Client: What surface of the target does the binder cover?

Consultant: The target is an RNA-binding protein from Bacillota. The binder, an antibody Fv, covers an exposed stretch of strand and loop, along with a neighbouring helix and the hydrophobic side chains beside it.

Client: Here is the target sequence: MIRPGSIVRPTAGQDQDRYFVVQSVEGCWVQLSDGRKRKLEHPKRKKLCHIQETGAVLEAAVTTNKQLRKALNSLGFVRTR

And the starting Fv: VH: EVQLQQSGPELVKPGASVKISCKASGYTFTDHAMNWVKQSPEKSLEWIGEMNPKTGKTTYNQNFKAKATLTVDQSSSTAYMQLKSLTSEDSAVYYCARIGIKIGFLRLLVMDVWGTGTTVTVSS VL: DIQMTQSPASLSASVGATVTITCRTSENINNLLAWYQQRQGKSPQLLVYAASNLADGVPSRFSGSGSGTQYSLKINSLQSEDVARYYCQHLFIKPYTFGGGTQLEIK

Consultant: I mark heavy-chain residues HC and light-chain residues LC, numbered sequentially along each chain rather than by an antibody scheme. Unmarked residues are the target's. All structures and binding outcomes here are computer predictions, not measurements. Each round is compared with the parent sequence, the best design up to that point.

Client: Is HC Leu109Tyr + LC Asn30Pro a gain, a loss or neutral for binding?

Consultant: A predicted gain, and both changes enter the parent sequence. In CDR-H3, HC Tyr109 keeps the backbone hydrogen bond to Gly55 and adds packing on Val57. In CDR-L1, LC Pro30 gives up a hydrogen bond to Tyr19 but still lies against Tyr19 and Phe77. Proline suits aromatic faces, though either change could be responsible.

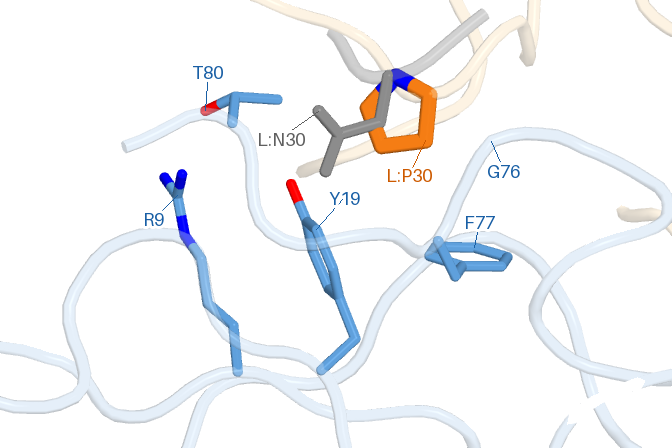
LC Asn30Pro near Tyr19 and Phe77, with the old side chain gray, the new one orange and target residues blue. In every panel, a dashed line is a polar contact in that particular model; only those that persist from model to model count as bonds in the text.

Client: Is the interaction likely to be reinforced by HC Leu106Ile?

Consultant: No, it is predicted to be badly undermined. Like leucine, this CDR-H3 isoleucine touches Leu58 and Leu75, and it adds Ala56, while LC Leu32 shifts from Phe77 to Ala56. The contacts hardly explain so large a drop; branching next to the backbone may fit poorly here.

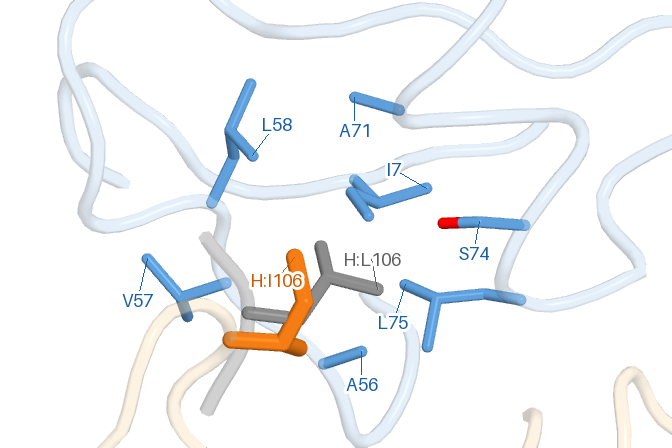
HC Leu106Ile among Ala56, Leu58 and Leu75.

Client: Tell me if HC Leu106Gly + LC Tyr96Leu compromises binding.

Consultant: Yes, predicted binding is severely compromised. Glycine only grazes Leu58 and Leu75, and LC Leu96 loses the tyrosine's faint touch on Gly55. HC Ile103 moves onto Ser74 and Leu75. Stripping the side chain from a hydrophobic patch is the likelier cause, but the changes are not separated.

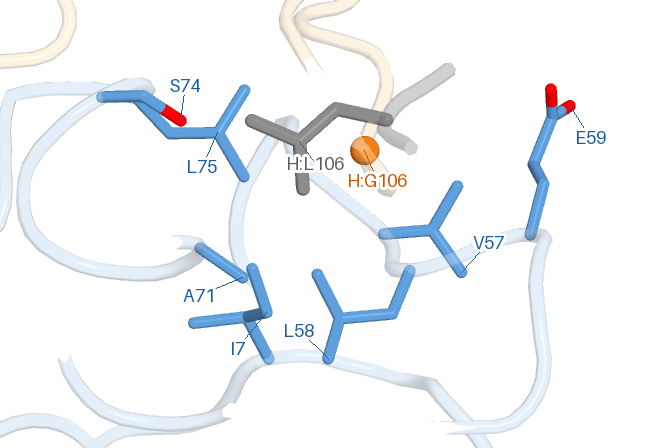
HC Leu106Gly beside Leu58 and Leu75.

Client: How would you label HC Tyr109Asn?

Consultant: As a predicted gain, so the parent sequence takes it. Asparagine retains the backbone bond and packing at Gly55 and lets go of Val57. The ring seems dispensable, but no new contact accounts for the improvement.

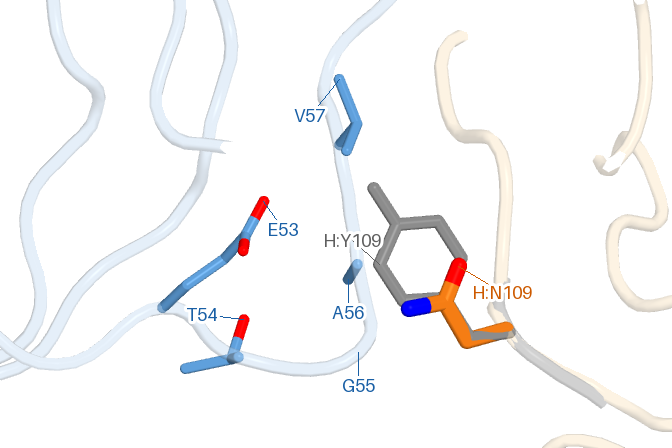
HC Tyr109Asn beside Gly55 and Val57.

Client: Is HC Leu106Phe likely to reinforce the interaction?

Consultant: No, it is likely left as is, and leucine stays. The ring reaches beyond Leu58 and Leu75 to Ile7 and Ala71, while HC Leu108 loses Leu75. The patch appears to have room for a larger hydrophobe without rewarding it.

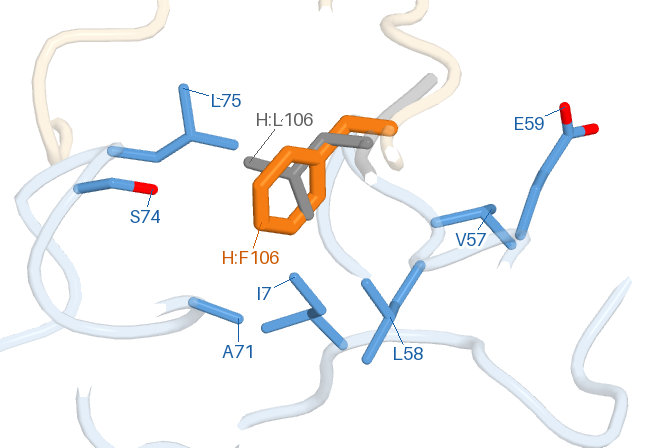
HC Leu106Phe among Ile7, Leu58, Ala71 and Leu75.

Client: Does LC Pro30Ser compromise binding?

Consultant: Yes, heavily, in the prediction. Proline in the parent sequence rests on Tyr19, Gly76 and Phe77, whereas serine keeps only Phe77. A small polar group probably covers this aromatic patch poorly, and the loop may also miss proline's rigidity.

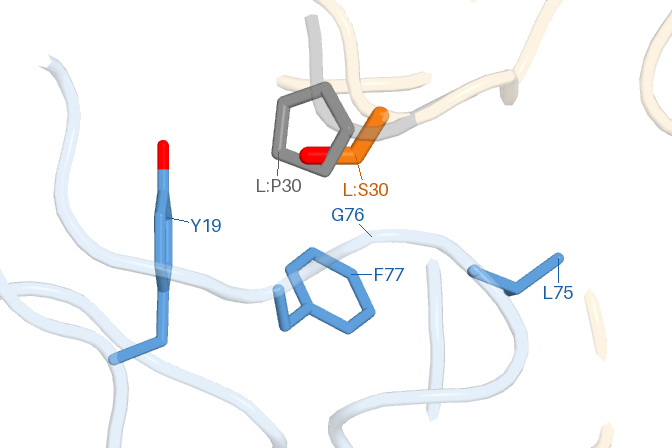
LC Pro30Ser near Tyr19, Gly76 and Phe77.

Client: Gain, loss or neutral for HC Phe105Trp + LC Pro30Glu?

Consultant: A predicted loss. HC Trp105 keeps its backbone bond to Glu59 and spreads from Ala60 onto Val62, Gln67, Lys70 and Ala71. LC Glu30 hydrogen-bonds to Tyr19 but leaves Gly76. Given the serine result, I suspect the missing proline, though tryptophan may contribute.

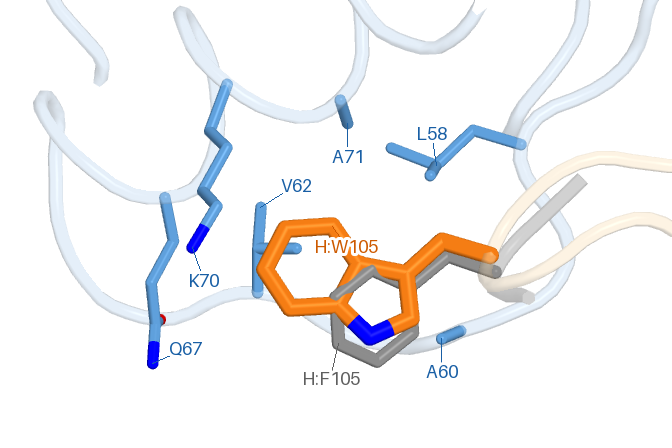
HC Phe105Trp near Ala60, Val62, Gln67, Lys70 and Ala71.

Client: Should HC Leu108Met + LC Phe92Leu reinforce the interaction?

Consultant: No, it is expected to stay much the same, and neither is kept. Methionine largely abandons the leucine's packing on Ala56 and Leu75. In CDR-L3, LC Leu92 holds Tyr19, Thr54 and the backbone bond to Gly55, while LC Ile93 takes over its contact with Arg9. Such rearrangement may cushion the losses.

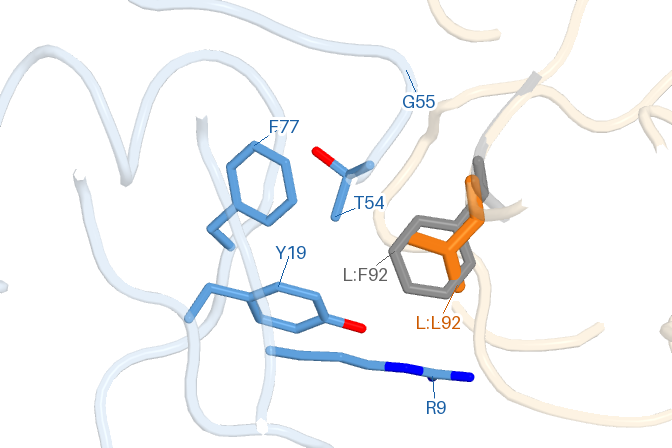
LC Phe92Leu near Arg9, Tyr19, Thr54 and Gly55.

Client: Tell me whether HC Lys57Glu + HC Phe105Leu compromises binding.

Consultant: It doesn't; it strengthens predicted binding, and both join the parent sequence. In CDR-H2, lysine only brushes Met1, whereas glutamate packs against it and hydrogen-bonds to its backbone. An acid plausibly suits the start of a chain, which can be positively charged. HC Leu105 trades Ala60 for Leu58 and stays bonded to the Glu59 backbone. The credit cannot be divided.

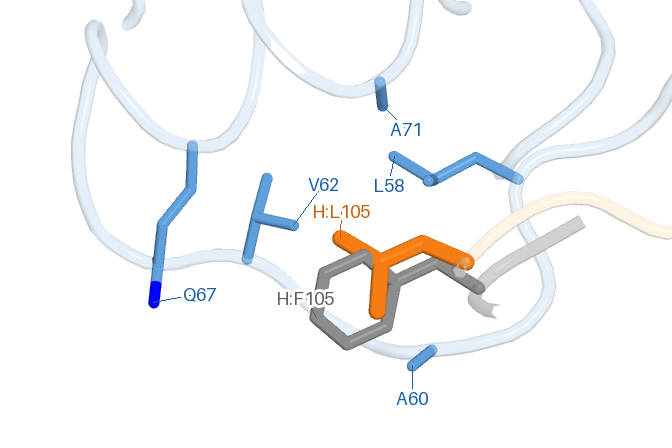
HC Phe105Leu near Leu58 and Ala60.

Client: What label does LC Leu91Tyr get?

Consultant: Gain, by the prediction, and it is carried forward. Both residues make the same backbone bond to Gly55. The difference appears at LC Leu32, which now packs on Gly55 and Ala56, so the tyrosine may help indirectly by supporting that neighbour.

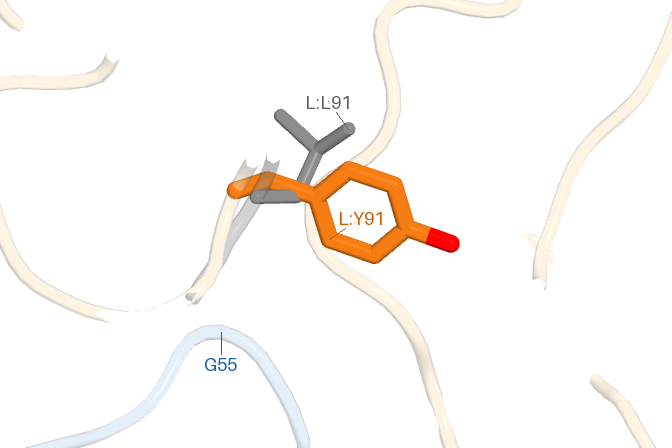
LC Leu91Tyr beside Gly55.

Client: Is the interaction likely to be reinforced by LC Tyr91Ser + LC Phe92Trp?

Consultant: No, it is likely to be greatly undermined. Tryptophan reproduces phenylalanine's contacts, but serine loses the backbone bond to Gly55. LC Leu32 also slips off Ala56, and LC Pro30 off Gly76. A bulky residue at LC 91 may hold these loops in place, although tryptophan's extra size could share the blame.

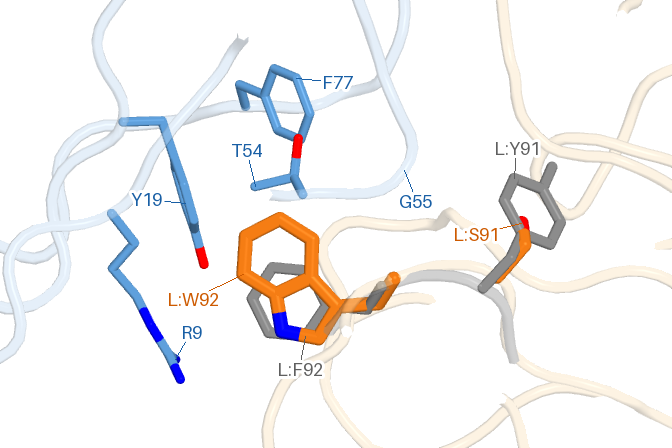
LC Tyr91Ser + LC Phe92Trp near Arg9, Tyr19, Thr54 and Gly55.

Client: Does HC Asn109Tyr compromise binding?

Consultant: No, predicted binding is intact but no better, so asparagine stays. Tyrosine regains Val57 and keeps the Gly55 bond, while LC Leu32 loses Ala56. Asparagine's earlier advantage does not recur in this parent sequence, so it may depend on context.

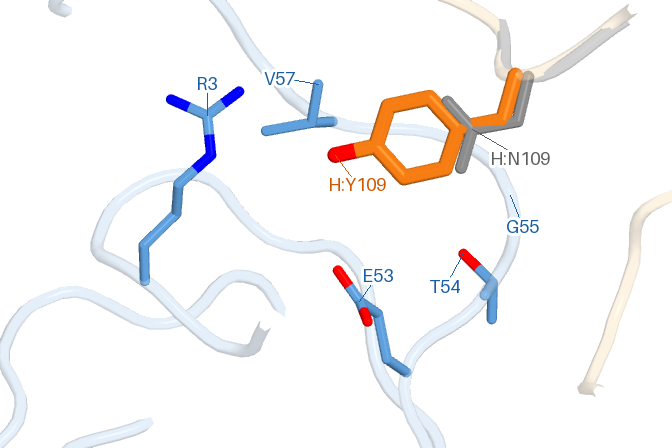
HC Asn109Tyr beside Gly55 and Val57.

Client: How do you label HC Leu106Phe + HC Asn109Tyr?

Consultant: Neutral in the prediction, and neither is adopted. Phenylalanine again adds Ile7 and Ala71, and tyrosine adds Val57 and a hydrogen bond to Arg3, while LC Pro30 loses Gly76. Wider coverage does not by itself improve the design.

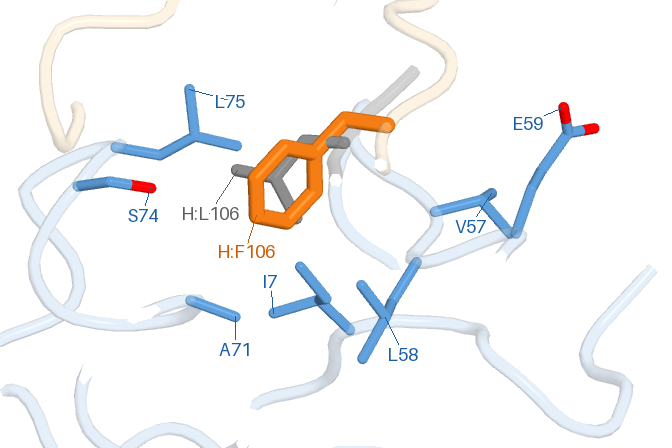
HC Leu106Phe near Ile7, Leu58, Ala71 and Leu75.

Client: Would HC Leu106Phe alone reinforce the interaction in this parent sequence?

Consultant: No, it is likely left unchanged, and leucine remains. The ring reaches Ile7 and Ala71 as before, and LC Pro30 again leaves Gly76. Leucine apparently supplies enough hydrophobic contact already.

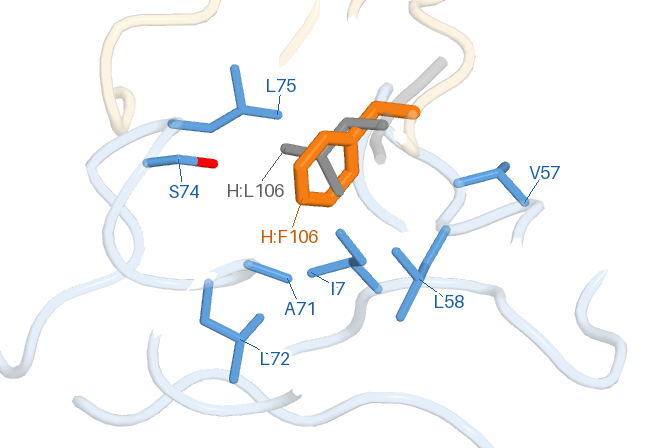
HC Leu106Phe with Ile7, Leu58, Ala71 and Leu75 around it.

Client: Tell me if LC Asn31Met compromises binding.

Consultant: No, modelled binding holds steady, and the change is not kept. Asparagine in CDR-L1 sits just within reach of Leu75 and Gly76. Methionine packs on Leu75, but this seemingly peripheral contact earns nothing.

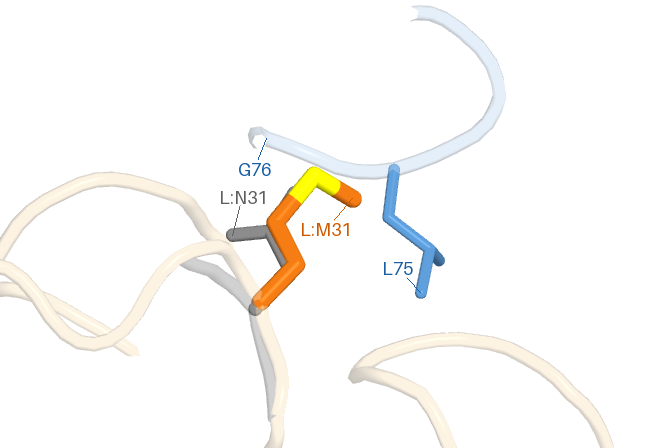
LC Asn31Met near Leu75 and Gly76.

Client: Is LC Asn31Gln a gain, a loss or neutral?

Consultant: It is predicted to be neutral, so asparagine stays. The longer amide hydrogen-bonds to the Gly76 backbone. At an exposed edge, that bond may merely replace one to water.

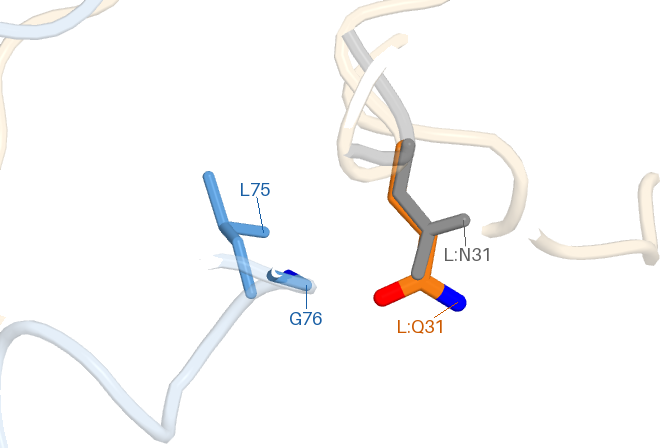
LC Asn31Gln near Leu75 and Gly76.

Client: Is HC Lys102Arg + HC Arg107Leu likely to reinforce the interaction?

Consultant: No, it is likely left as is, and the parent sequence stands. HC Leu107 loses the salt bridge to Glu59 but keeps the backbone bond to Val57. HC Arg102 forms a salt bridge with Glu59, where lysine only packed. One arginine may be standing in for the other.

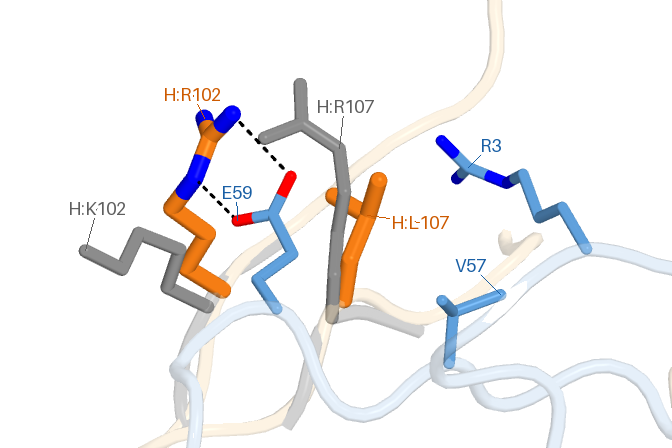
HC Lys102Arg + HC Arg107Leu near Val57 and Glu59.

Client: Does HC Asn109His compromise binding?

Consultant: No, predicted binding is essentially unchanged, and histidine is not adopted. It adds Val57 and preserves the Gly55 backbone bond. Every residue tried here makes that bond, which suggests the main chain does most of the work.

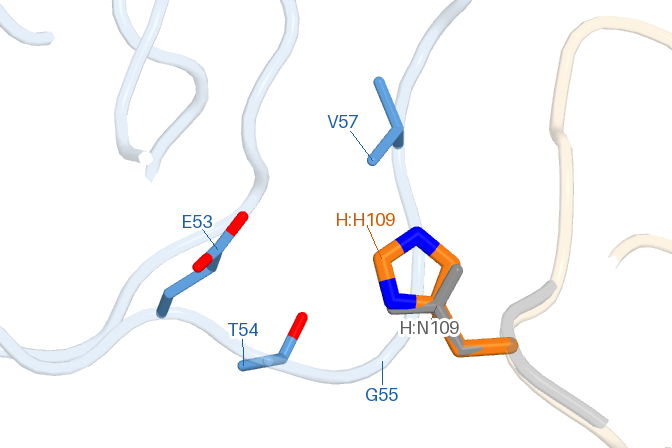
HC Asn109His beside Gly55 and Val57.

Client: Which design is best overall?

Consultant: The one carrying HC Lys57Glu + HC Phe105Leu + HC Leu109Asn + LC Asn30Pro + LC Leu91Tyr. Its predicted binding is far better than the start's, and its interface is modelled with confidence.

Its sequence is: VH: EVQLQQSGPELVKPGASVKISCKASGYTFTDHAMNWVKQSPEKSLEWIGEMNPKTGETTYNQNFKAKATLTVDQSSSTAYMQLKSLTSEDSAVYYCARIGIKIGLLRLNVMDVWGTGTTVTVSS VL: DIQMTQSPASLSASVGATVTITCRTSENIPNLLAWYQQRQGKSPQLLVYAASNLADGVPSRFSGSGSGTQYSLKINSLQSEDVARYYCQHYFIKPYTFGGGTQLEIK

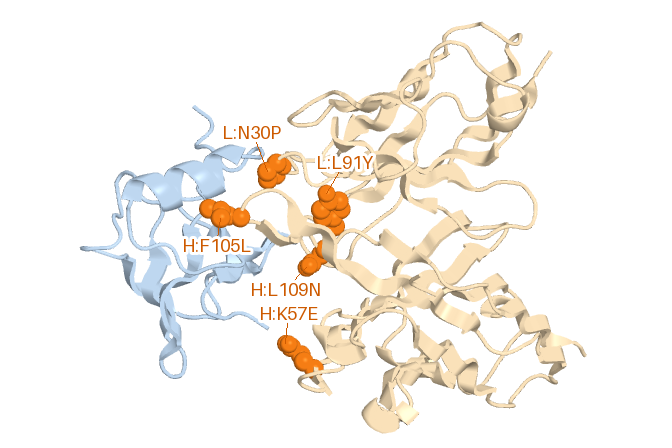
The final complex, with the target pale blue, the binder pale orange and side chains that differ from the start as orange spheres.

Client: What does this target want from a binder?

Consultant: The predictions favor backbone pairing along its exposed edge: HC 105 with Glu59, HC 107 with Val57, and HC 109, LC 91 and LC 92 with Gly55. Around that, they favor leucine or phenylalanine at HC 106 against Leu58 and Leu75, proline at LC 30 against Tyr19 and Phe77, and tyrosine at LC 91. HC Glu57 at Met1 and HC Leu105 at Leu58 are favored as a pair. An arginine near Glu59 and a hydrophobe at LC 92 fit well, while HC 109 and LC 31 tolerate several side chains.

The predictions argue against isoleucine at HC 106 and serine at LC 30. With less certainty, since they appear only in pairs, they also disfavor glycine at HC 106, glutamate at LC 30 and serine at LC 91. Adding bulk or hydrogen bonds simply to touch more of the target brings no reliable predicted gain.